# Substitutions in a minibinder against a DJ-1/PfpI family protein

The target was a DJ-1/PfpI family protein from Microbacteriaceae, or possibly one domain of it, with this sequence: MQATILLFDRFTALEAVGAHDALAGTPKMDVTFIAERVGPIRDDTRRLQLTADAALSEFPHPDIVVFPGGPGAQQHLVNGTVHQWLRAADCRAQWMLAIGSGSTVLAAAGLLRGVSVSATDTTGRLLREHGARPATQAVVIDGKYGTAADGADAGVLIRNVLHRRFHPPHHPIERNYT

Its binding site combined helical, strand and loop surfaces. The starting binder was a 75-residue minibinder: PMEAFRRLSPRDQERVAAMARVLLRQAARAGPDSNMLPAIAEFLPRVIAEYRRARERRRARGEDDDDDDDDRRRR

Predicted complex (target, then binder):
């Protein structure tokens, strides 16, 4: 199973590494940091960097997309390469996940219309403007879309998603167990 | 900072340690000129604080974290 975590200039490091920690603990999970360009991407403090090992074009159909937030998310609220990639990835991805303000980029790309989304203190209005339904829970899953309020909740979101993937709900009557 | 780390649940301590290992591997890839080691040292207290705030929010909503009942790890 292939998971991608998208990095962009001025991302929030906790949200990216928190997602990586939760995914990397899963057997047979290939986790890749990706970005518009291969190479170092600086975080919101500009003192940390994570290396994007691949460009967006190298992963057109990941199984899991994780979009962290950060001040740099503002650069991706307008249509561009990131929006085009998100829309294409959404066609085949099993899970589209966003953390913190990262949900505003998915919303701006048109992916969250009518979708319930975990809102932060600063994201609710923008989410509504793009047709999303802001919610107060720290973790929200609606269809294949999952959102967490911040980096410390990213692990809860991802572990819930992975649990559903490997332990799908069953109809009680179908198993005929006692 | 060590005091705050020791107050985290055992599970949250493991999460912080795992994230520190990710960052240390990234520092090795970036090389010494990146100056990442001091930045990681400044970053980890922020992570600990975020995990404590997230636990507080869960408890305020009645989402008790029973995994934190390991007495061998409490102060």
């Amino acid at each position: 199973m292939q998971a991608t975590i998208l990095l962009f200039d001025r991302f929030t490091a906790l949200e990216a590494v928190g997602a990586h920690d939760a995914l990397a603990g899963t057997p047979k999970m290939d986790v890749t940091f990706i970005a518009e360009r291969v190479g170092p991407i600086r975080d919101d403090t500009r003192r940390l960097q994570l290396t994007a090992d691949a460009a967006l074009s190298e992963f057109p159909h990941p199984d899991i997309v994780v979009f962290p937030g950060g001040p740099g998310a503002q650069q991706h609220l307008v249509n561009g390469t990131v929006h085009q990639w998100l829309r294409a990835a959404d066609c085949r991805a099993q899970w589209m996940l966003a953390i913190g303000s990262g949900s505003t980029v998915l919303a701006a790309a048109g992916l969250l219309r009518g979708v319930s989304v975990s809102a932060t203190d600063t994201t609710g209005r923008l989410l509504r403007e793009h047709g999303a339904r802001p919610a107060t829970q720290a973790v929200v899953i609606d269809g294949k879309y999952g959102t967490a309020a911040d980096g410390a909740d990213a692990g809860v979101l991802i572990r819930n998603v992975l649990h559903r993937r490997f332990h799908p709900p069953h109809h009680p009557i179908e198993r005929n167990y006692t | 900072p060590m005091e705050a780390f020791r107050r985290l649940s055992p599970r949250d301590q493991e999460r912080v340690a795992a994230m520190a290992r990710v960052l240390l591997r990234q520092a090795a890839r970036a090389g010494p000129d990146s100056n990442m080691l001091p930045a990681i040292a400044e970053f980890l207290p922020r992570v600990i604080a975020e995990y404590r705030r997230a636990r507080e929010r869960r408890r305020a909503r009645g989402e008790d974290d029973d995994d934190d009942d390991d007495d061998r790890r409490r102060r």

The site included a hydrophobic patch formed by target A13, L14, V17, L48 and L50, alongside charged residues such as D21, R47, D53, D150, D153 and R159. The binder met it through its second and third helices. All structures and binding outcomes described here were computed, and none was measured experimentally. Substitutions always refer to the binder, and each set was made in the working design, the best obtained up to that point.

(1) The first design carried Q26D+R58Y. In the second helix, Q26 had rested against target L50 and hydrogen-bonded to the T51 backbone, while R58, in the third, had only grazed target D153. Predicted affinity decreased, and the starting design was retained. D26 kept the glutamine's contacts and added a hydrogen bond to target T51, but Y58 found no stable partner and the binder shifted. The shorter aspartate may have required a less favorable placement, or the arginine's charge may have been missed.

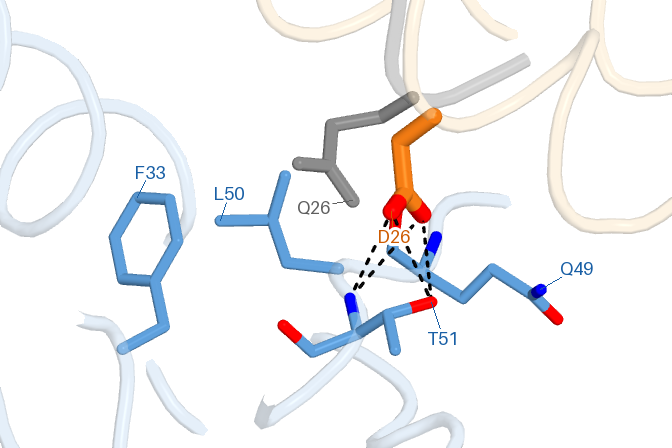
Q26D is shown with the old side chain in gray, the new one in orange, and target F33, Q49, L50 and T51 in blue. The close-ups each come from a single predicted structure, whose polar contacts are dashed; the discussion ignores those that don't recur across predictions.

(2) M19A+E42L+E50M altered both interface helices. M19 had covered target L14, V17 and G18, E42 had formed a salt bridge with target R47, and E50 had touched target L14 near the like-charged D150. The predicted effect was strongly negative, and the set was discarded. A19 scarcely reached V17, L42 lost steady contact, and M50 still touched L14. Losing both hydrophobic packing and a salt bridge probably outweighed any relief of charge repulsion.

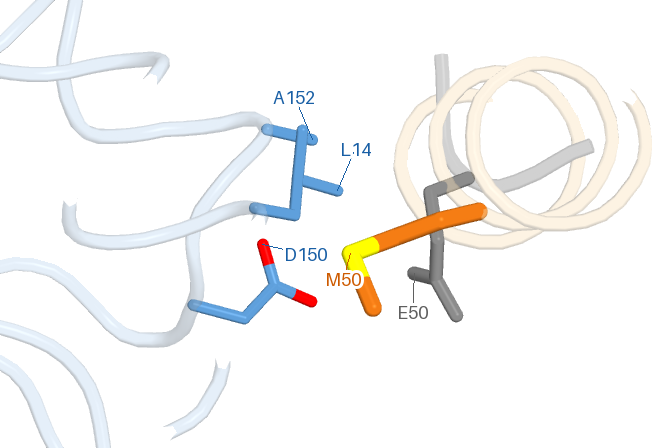
E50M is shown beside target L14, D150 and A152.

(3) M19L+R29S replaced the same methionine along with R29, a second-helix residue that had lain against target T51 and paired with D53. The combination was predicted to be harmful and was dropped. L19 touched only target V17, and S29 made no lasting contact. Either the lost salt bridge or the reduced packing could have been responsible.

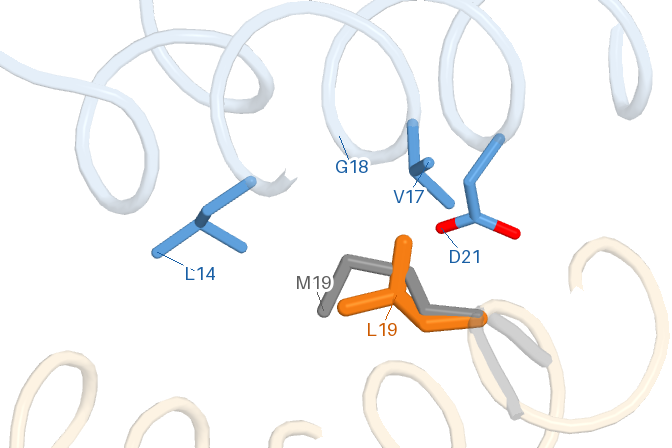
M19L is shown with target L14, V17, G18 and D21.

(4) V22I+D64P changed a second-helix valine that had touched target V17 and a loop aspartate with no steady target contact. Predicted affinity increased, and this became the working design. I22 reached target H20 and D21 as well as V17. Elsewhere, binder R11, M36 and E63 gained contacts with target R159, L48 and Q137, respectively. The extra carbon of isoleucine plausibly filled spare room, although proline may also have contributed by stiffening the loop.

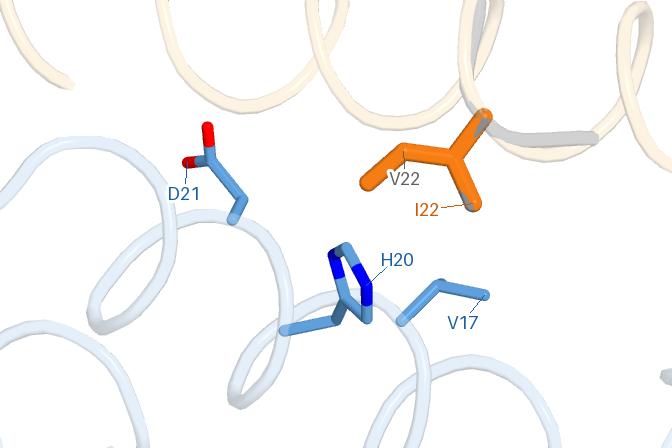
V22I is shown with target V17, H20 and D21.

(5) A39V enlarged a third-helix alanine that had sat against target R47 and L48. Predicted affinity decreased sharply, so alanine was kept. V39 touched the same residues, but binder M36 lost its contact with L48. Valine branches close to the backbone and favors helices less than alanine does, and either property could have disturbed this closely packed spot.

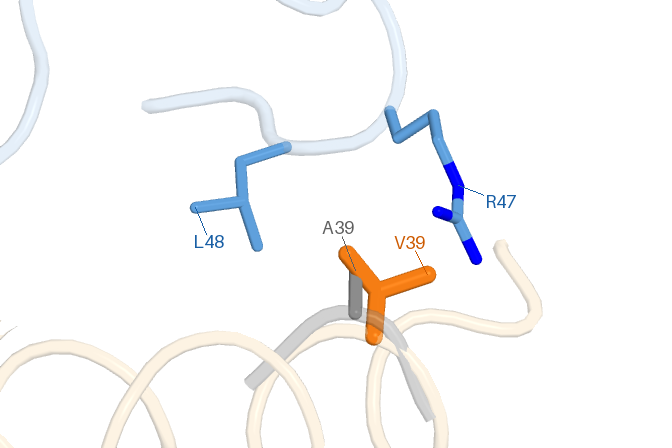
A39V is shown against target R47 and L48.

(6) In A18V+M36P, the second-helix alanine had contacted target D21, and the third-helix methionine had lain across target L48 and Q49. The pair was predicted to be very harmful and was rejected. The binder could not be placed reliably, leaving no new contacts to interpret. Proline, which cannot donate a backbone hydrogen bond, may have distorted its helix, and valine may have crowded D21.

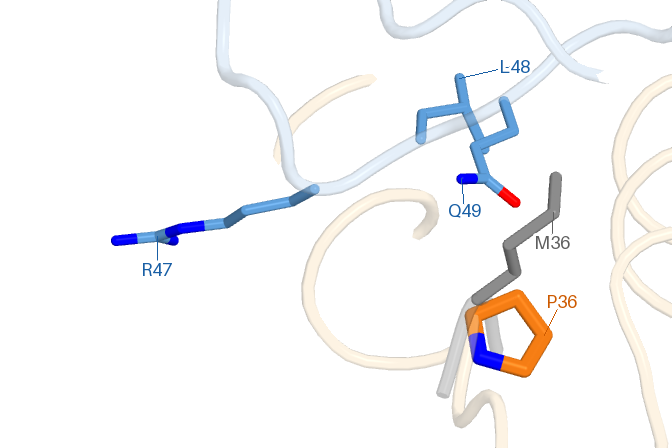
M36P is shown with target R47, L48 and Q49.

(7) E63R reversed the charge of a loop residue that had touched target Q137 and hydrogen-bonded to the A138 backbone. Predicted affinity was essentially unchanged, and the working design stood. R63 had no steady partner and some packing was lost elsewhere, but binder R15 and R57 gained salt bridges with target D21 and D153, respectively. The loop contacts were apparently either dispensable or offset by these gains.

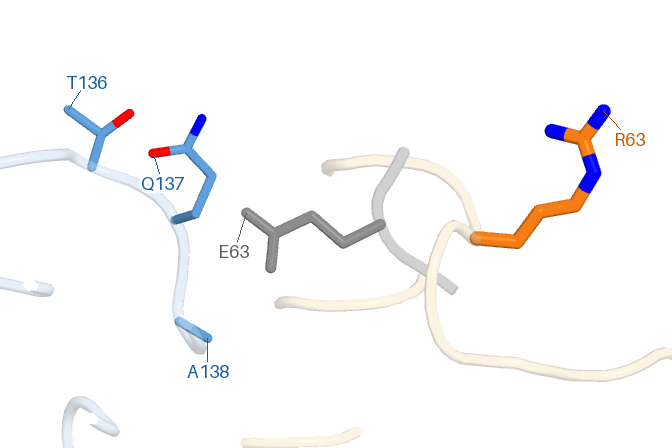
E63R is shown near target T136, Q137 and A138.

(8) M19R+F43L+V47I changed residues that converged on target L14. M19 had also covered target V17 and G18, and F43, which shared the third helix with V47, had also reached target A13 and L48. The predicted effect was large and negative, and none was kept. R19 hydrogen-bonded to the L14 backbone and touched V17, G18 and D21, while L43 lost A13 and I47 stayed on L14. Placing a charge on a hydrophobic patch and removing an aromatic ring were both plausible costs.

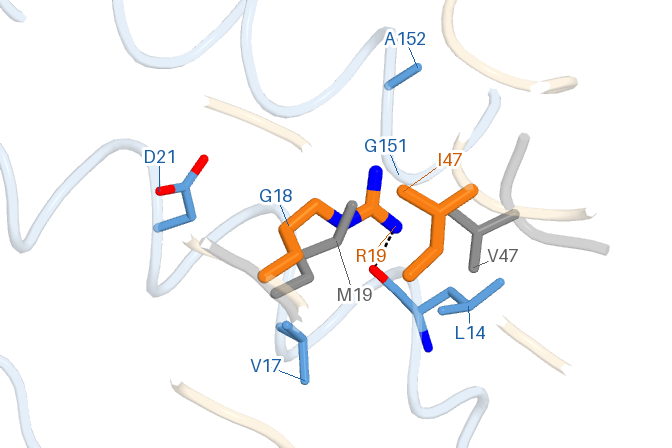
M19R+V47I is shown with target L14, V17, G18, D21, G151 and A152.

(9) D70S removed a charge from the fourth helix, where the aspartate had only brushed target R159. It was predicted to be harmless but offered no clear gain and was not adopted. S70 made no persistent contact, consistent with a peripheral position that contributed little.

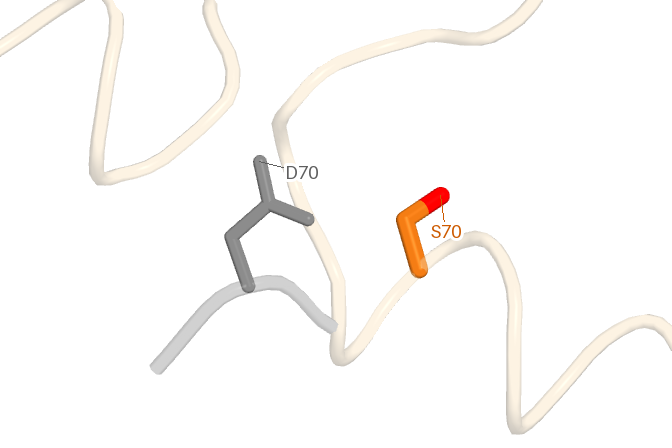
D70S is shown with the old binder laid onto the new pose and no target residue close enough to draw.

(10) A39W+R61N replaced the alanine beside target R47 and L48 and a third-helix arginine that had hydrogen-bonded to the backbone of target T136. Predicted affinity decreased, and the pair was set aside. W39 touched R47 alone, binder E42 lost its salt bridge to that residue, and N61 hardly reached T136. Tryptophan probably disrupted the local fit, although R61N may have shared the cost. Because valine alone had fared worse, bulk by itself did not explain the behavior of position 39.

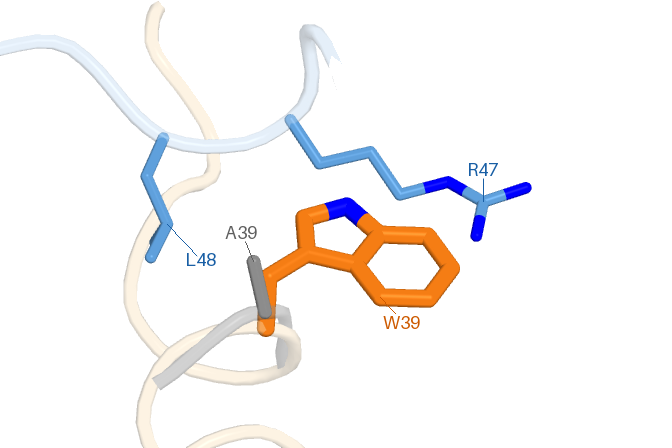
A39W is shown beside target R47 and L48.

(11) M36Q+E42D+D70E altered the methionine on target L48 and Q49, the glutamate paired with target R47, and the aspartate at the fringe of target R159. The predicted effect was neutral, and the working design was retained. Q36 preserved the packing and added hydrogen bonds to the R47 and Q49 backbone, D42 kept the salt bridge, and E70 had no stable contact. The new hydrogen bonds may merely have repaid the cost of taking a polar group out of water.

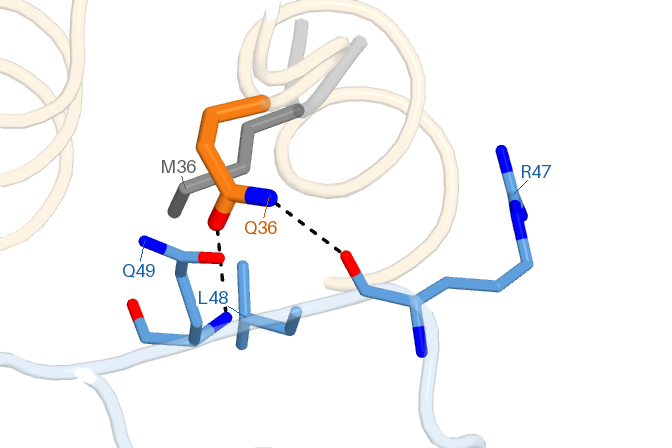
M36Q is shown with target R47, L48 and Q49.

(12) A18G removed the methyl group that had rested against target D21. This substitution was predicted to be helpful and entered the working design. G18 made only marginal contact with D21, and no new interaction accounted for the gain. Relief of crowding beside the target carboxylate was one possible reason, despite glycine's usual cost in a helix.

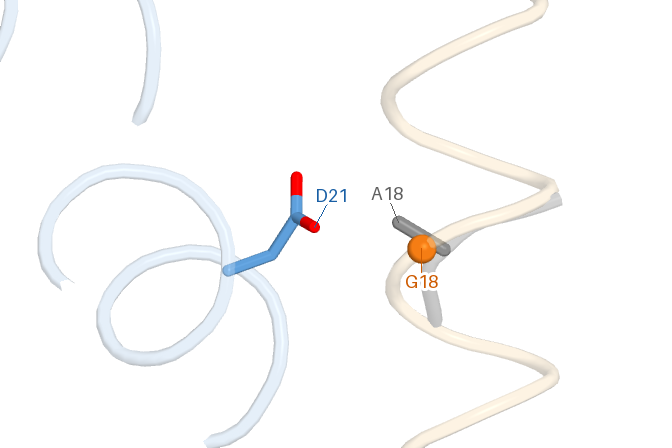
A18G is shown next to target D21.

(13) M19L+D33G+V47A changed the methionine over target L14, V17 and G18, a loop aspartate without a steady partner, and the valine on target L14. Predicted affinity increased, and all three were carried forward. L19 touched L14 and V17, G33 remained unengaged, and A47 only skimmed L14, so added contacts did not explain the result. Unlike in design 3, leucine reached L14 and binder R29 was intact. The smaller A47 may have let the helices settle differently, but no substitution could be credited individually.

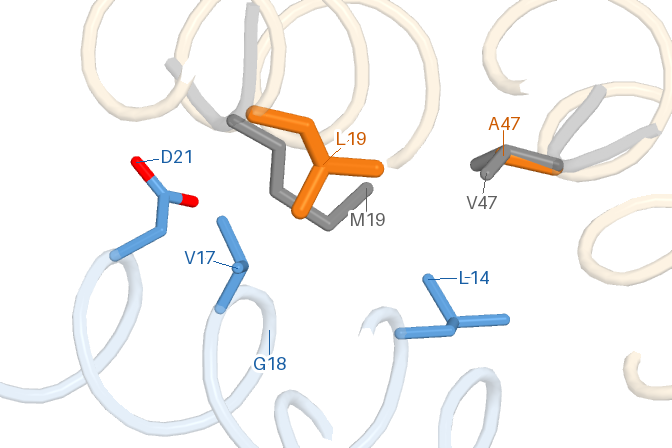
M19L+V47A is shown with target L14, V17, G18 and D21.

(14) F43L+R58I+E63D followed. F43 had spanned target A13, L14 and L48, while R58 by now lay against target A138 and V156 and paired with D153. E63 had touched target Q137 and A138, hydrogen-bonding to the latter's backbone. The predicted effect was negative, and the set was discarded. L43 again lost A13, I58 retained only a glancing contact with V156, and D63 disengaged. Each replacement appeared too short to preserve the original interactions, and isoleucine also lacked the charge for a salt bridge.

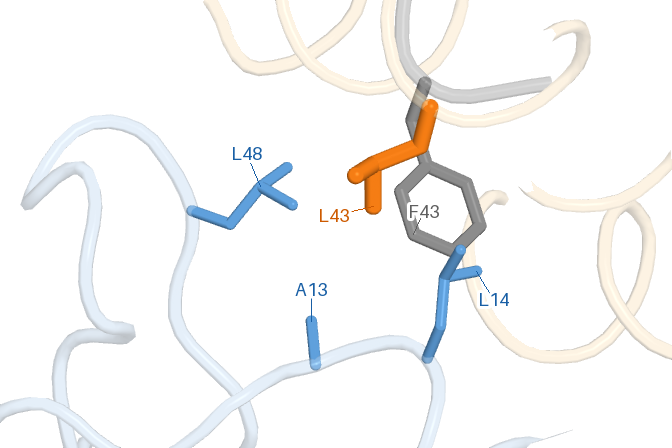
F43L is shown against target A13, L14 and L48.

(15) R15M+L23I+E63V replaced two second-helix residues, which had touched target G155 and V17, respectively, and the loop glutamate on target Q137 and A138. Predicted affinity decreased greatly, and the working design stayed as it was. M15 only grazed target D21, G155 and R159, I23 added target L48, and V63 moved to target T178. Binder A30, Y51 and A54 lost packing contacts, suggesting a disturbance across both helices whose source could not be isolated.

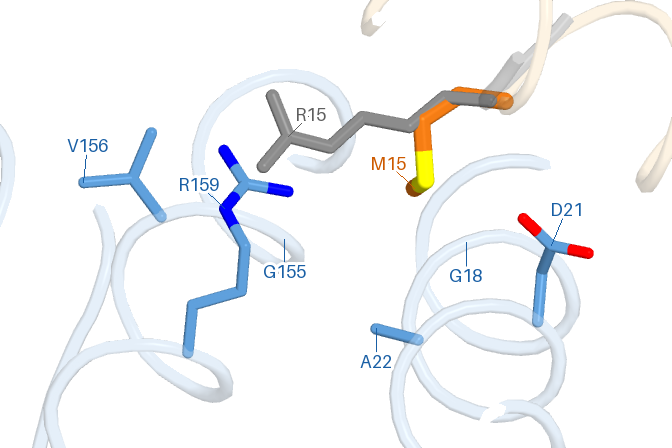
R15M is shown with target G18, D21, A22, G155, V156 and R159.

Design 13 was the best overall, carrying A18G+M19L+V22I+D33G+V47A+D64P relative to the start. Its predicted affinity was far higher than that of the starting binder, and its interface was modelled with confidence. Its sequence was: PMEAFRRLSPRDQERVAGLARILLRQAARAGPGSNMLPAIAEFLPRAIAEYRRARERRRARGEPDDDDDDDRRRR

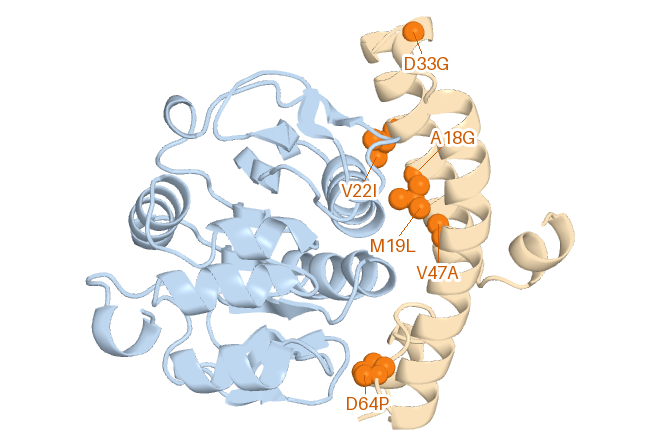
The final complex is shown with the target in pale blue, the binder in pale orange, and side chains that differ from the start as orange spheres.

Taken together, the predictions favored a hydrophobic center, with binder L19, I22, L23 and F43 covering target A13, L14, V17 and L48. Small residues suited the adjoining positions: glycine at 18, alanine at 39 and, less certainly, alanine at 47. Around this center, the favored design placed Q26 to hydrogen-bond with the backbone of target T51 and matched binder R29, E42, R57, R58 and D69 with the opposite charges of target D53, R47, D150, D153 and R159, respectively. Glutamine at 36, aspartate at 42, arginine at 63 and serine or glutamate at 70 were tolerated. The clearest substitution to avoid was A39V. On the weaker evidence of combined substitutions, the predictions also disfavored alanine or arginine at 19, proline at 36, tryptophan at 39, leucine at 43, and removal of the salt bridges made by positions 29, 42 and 58.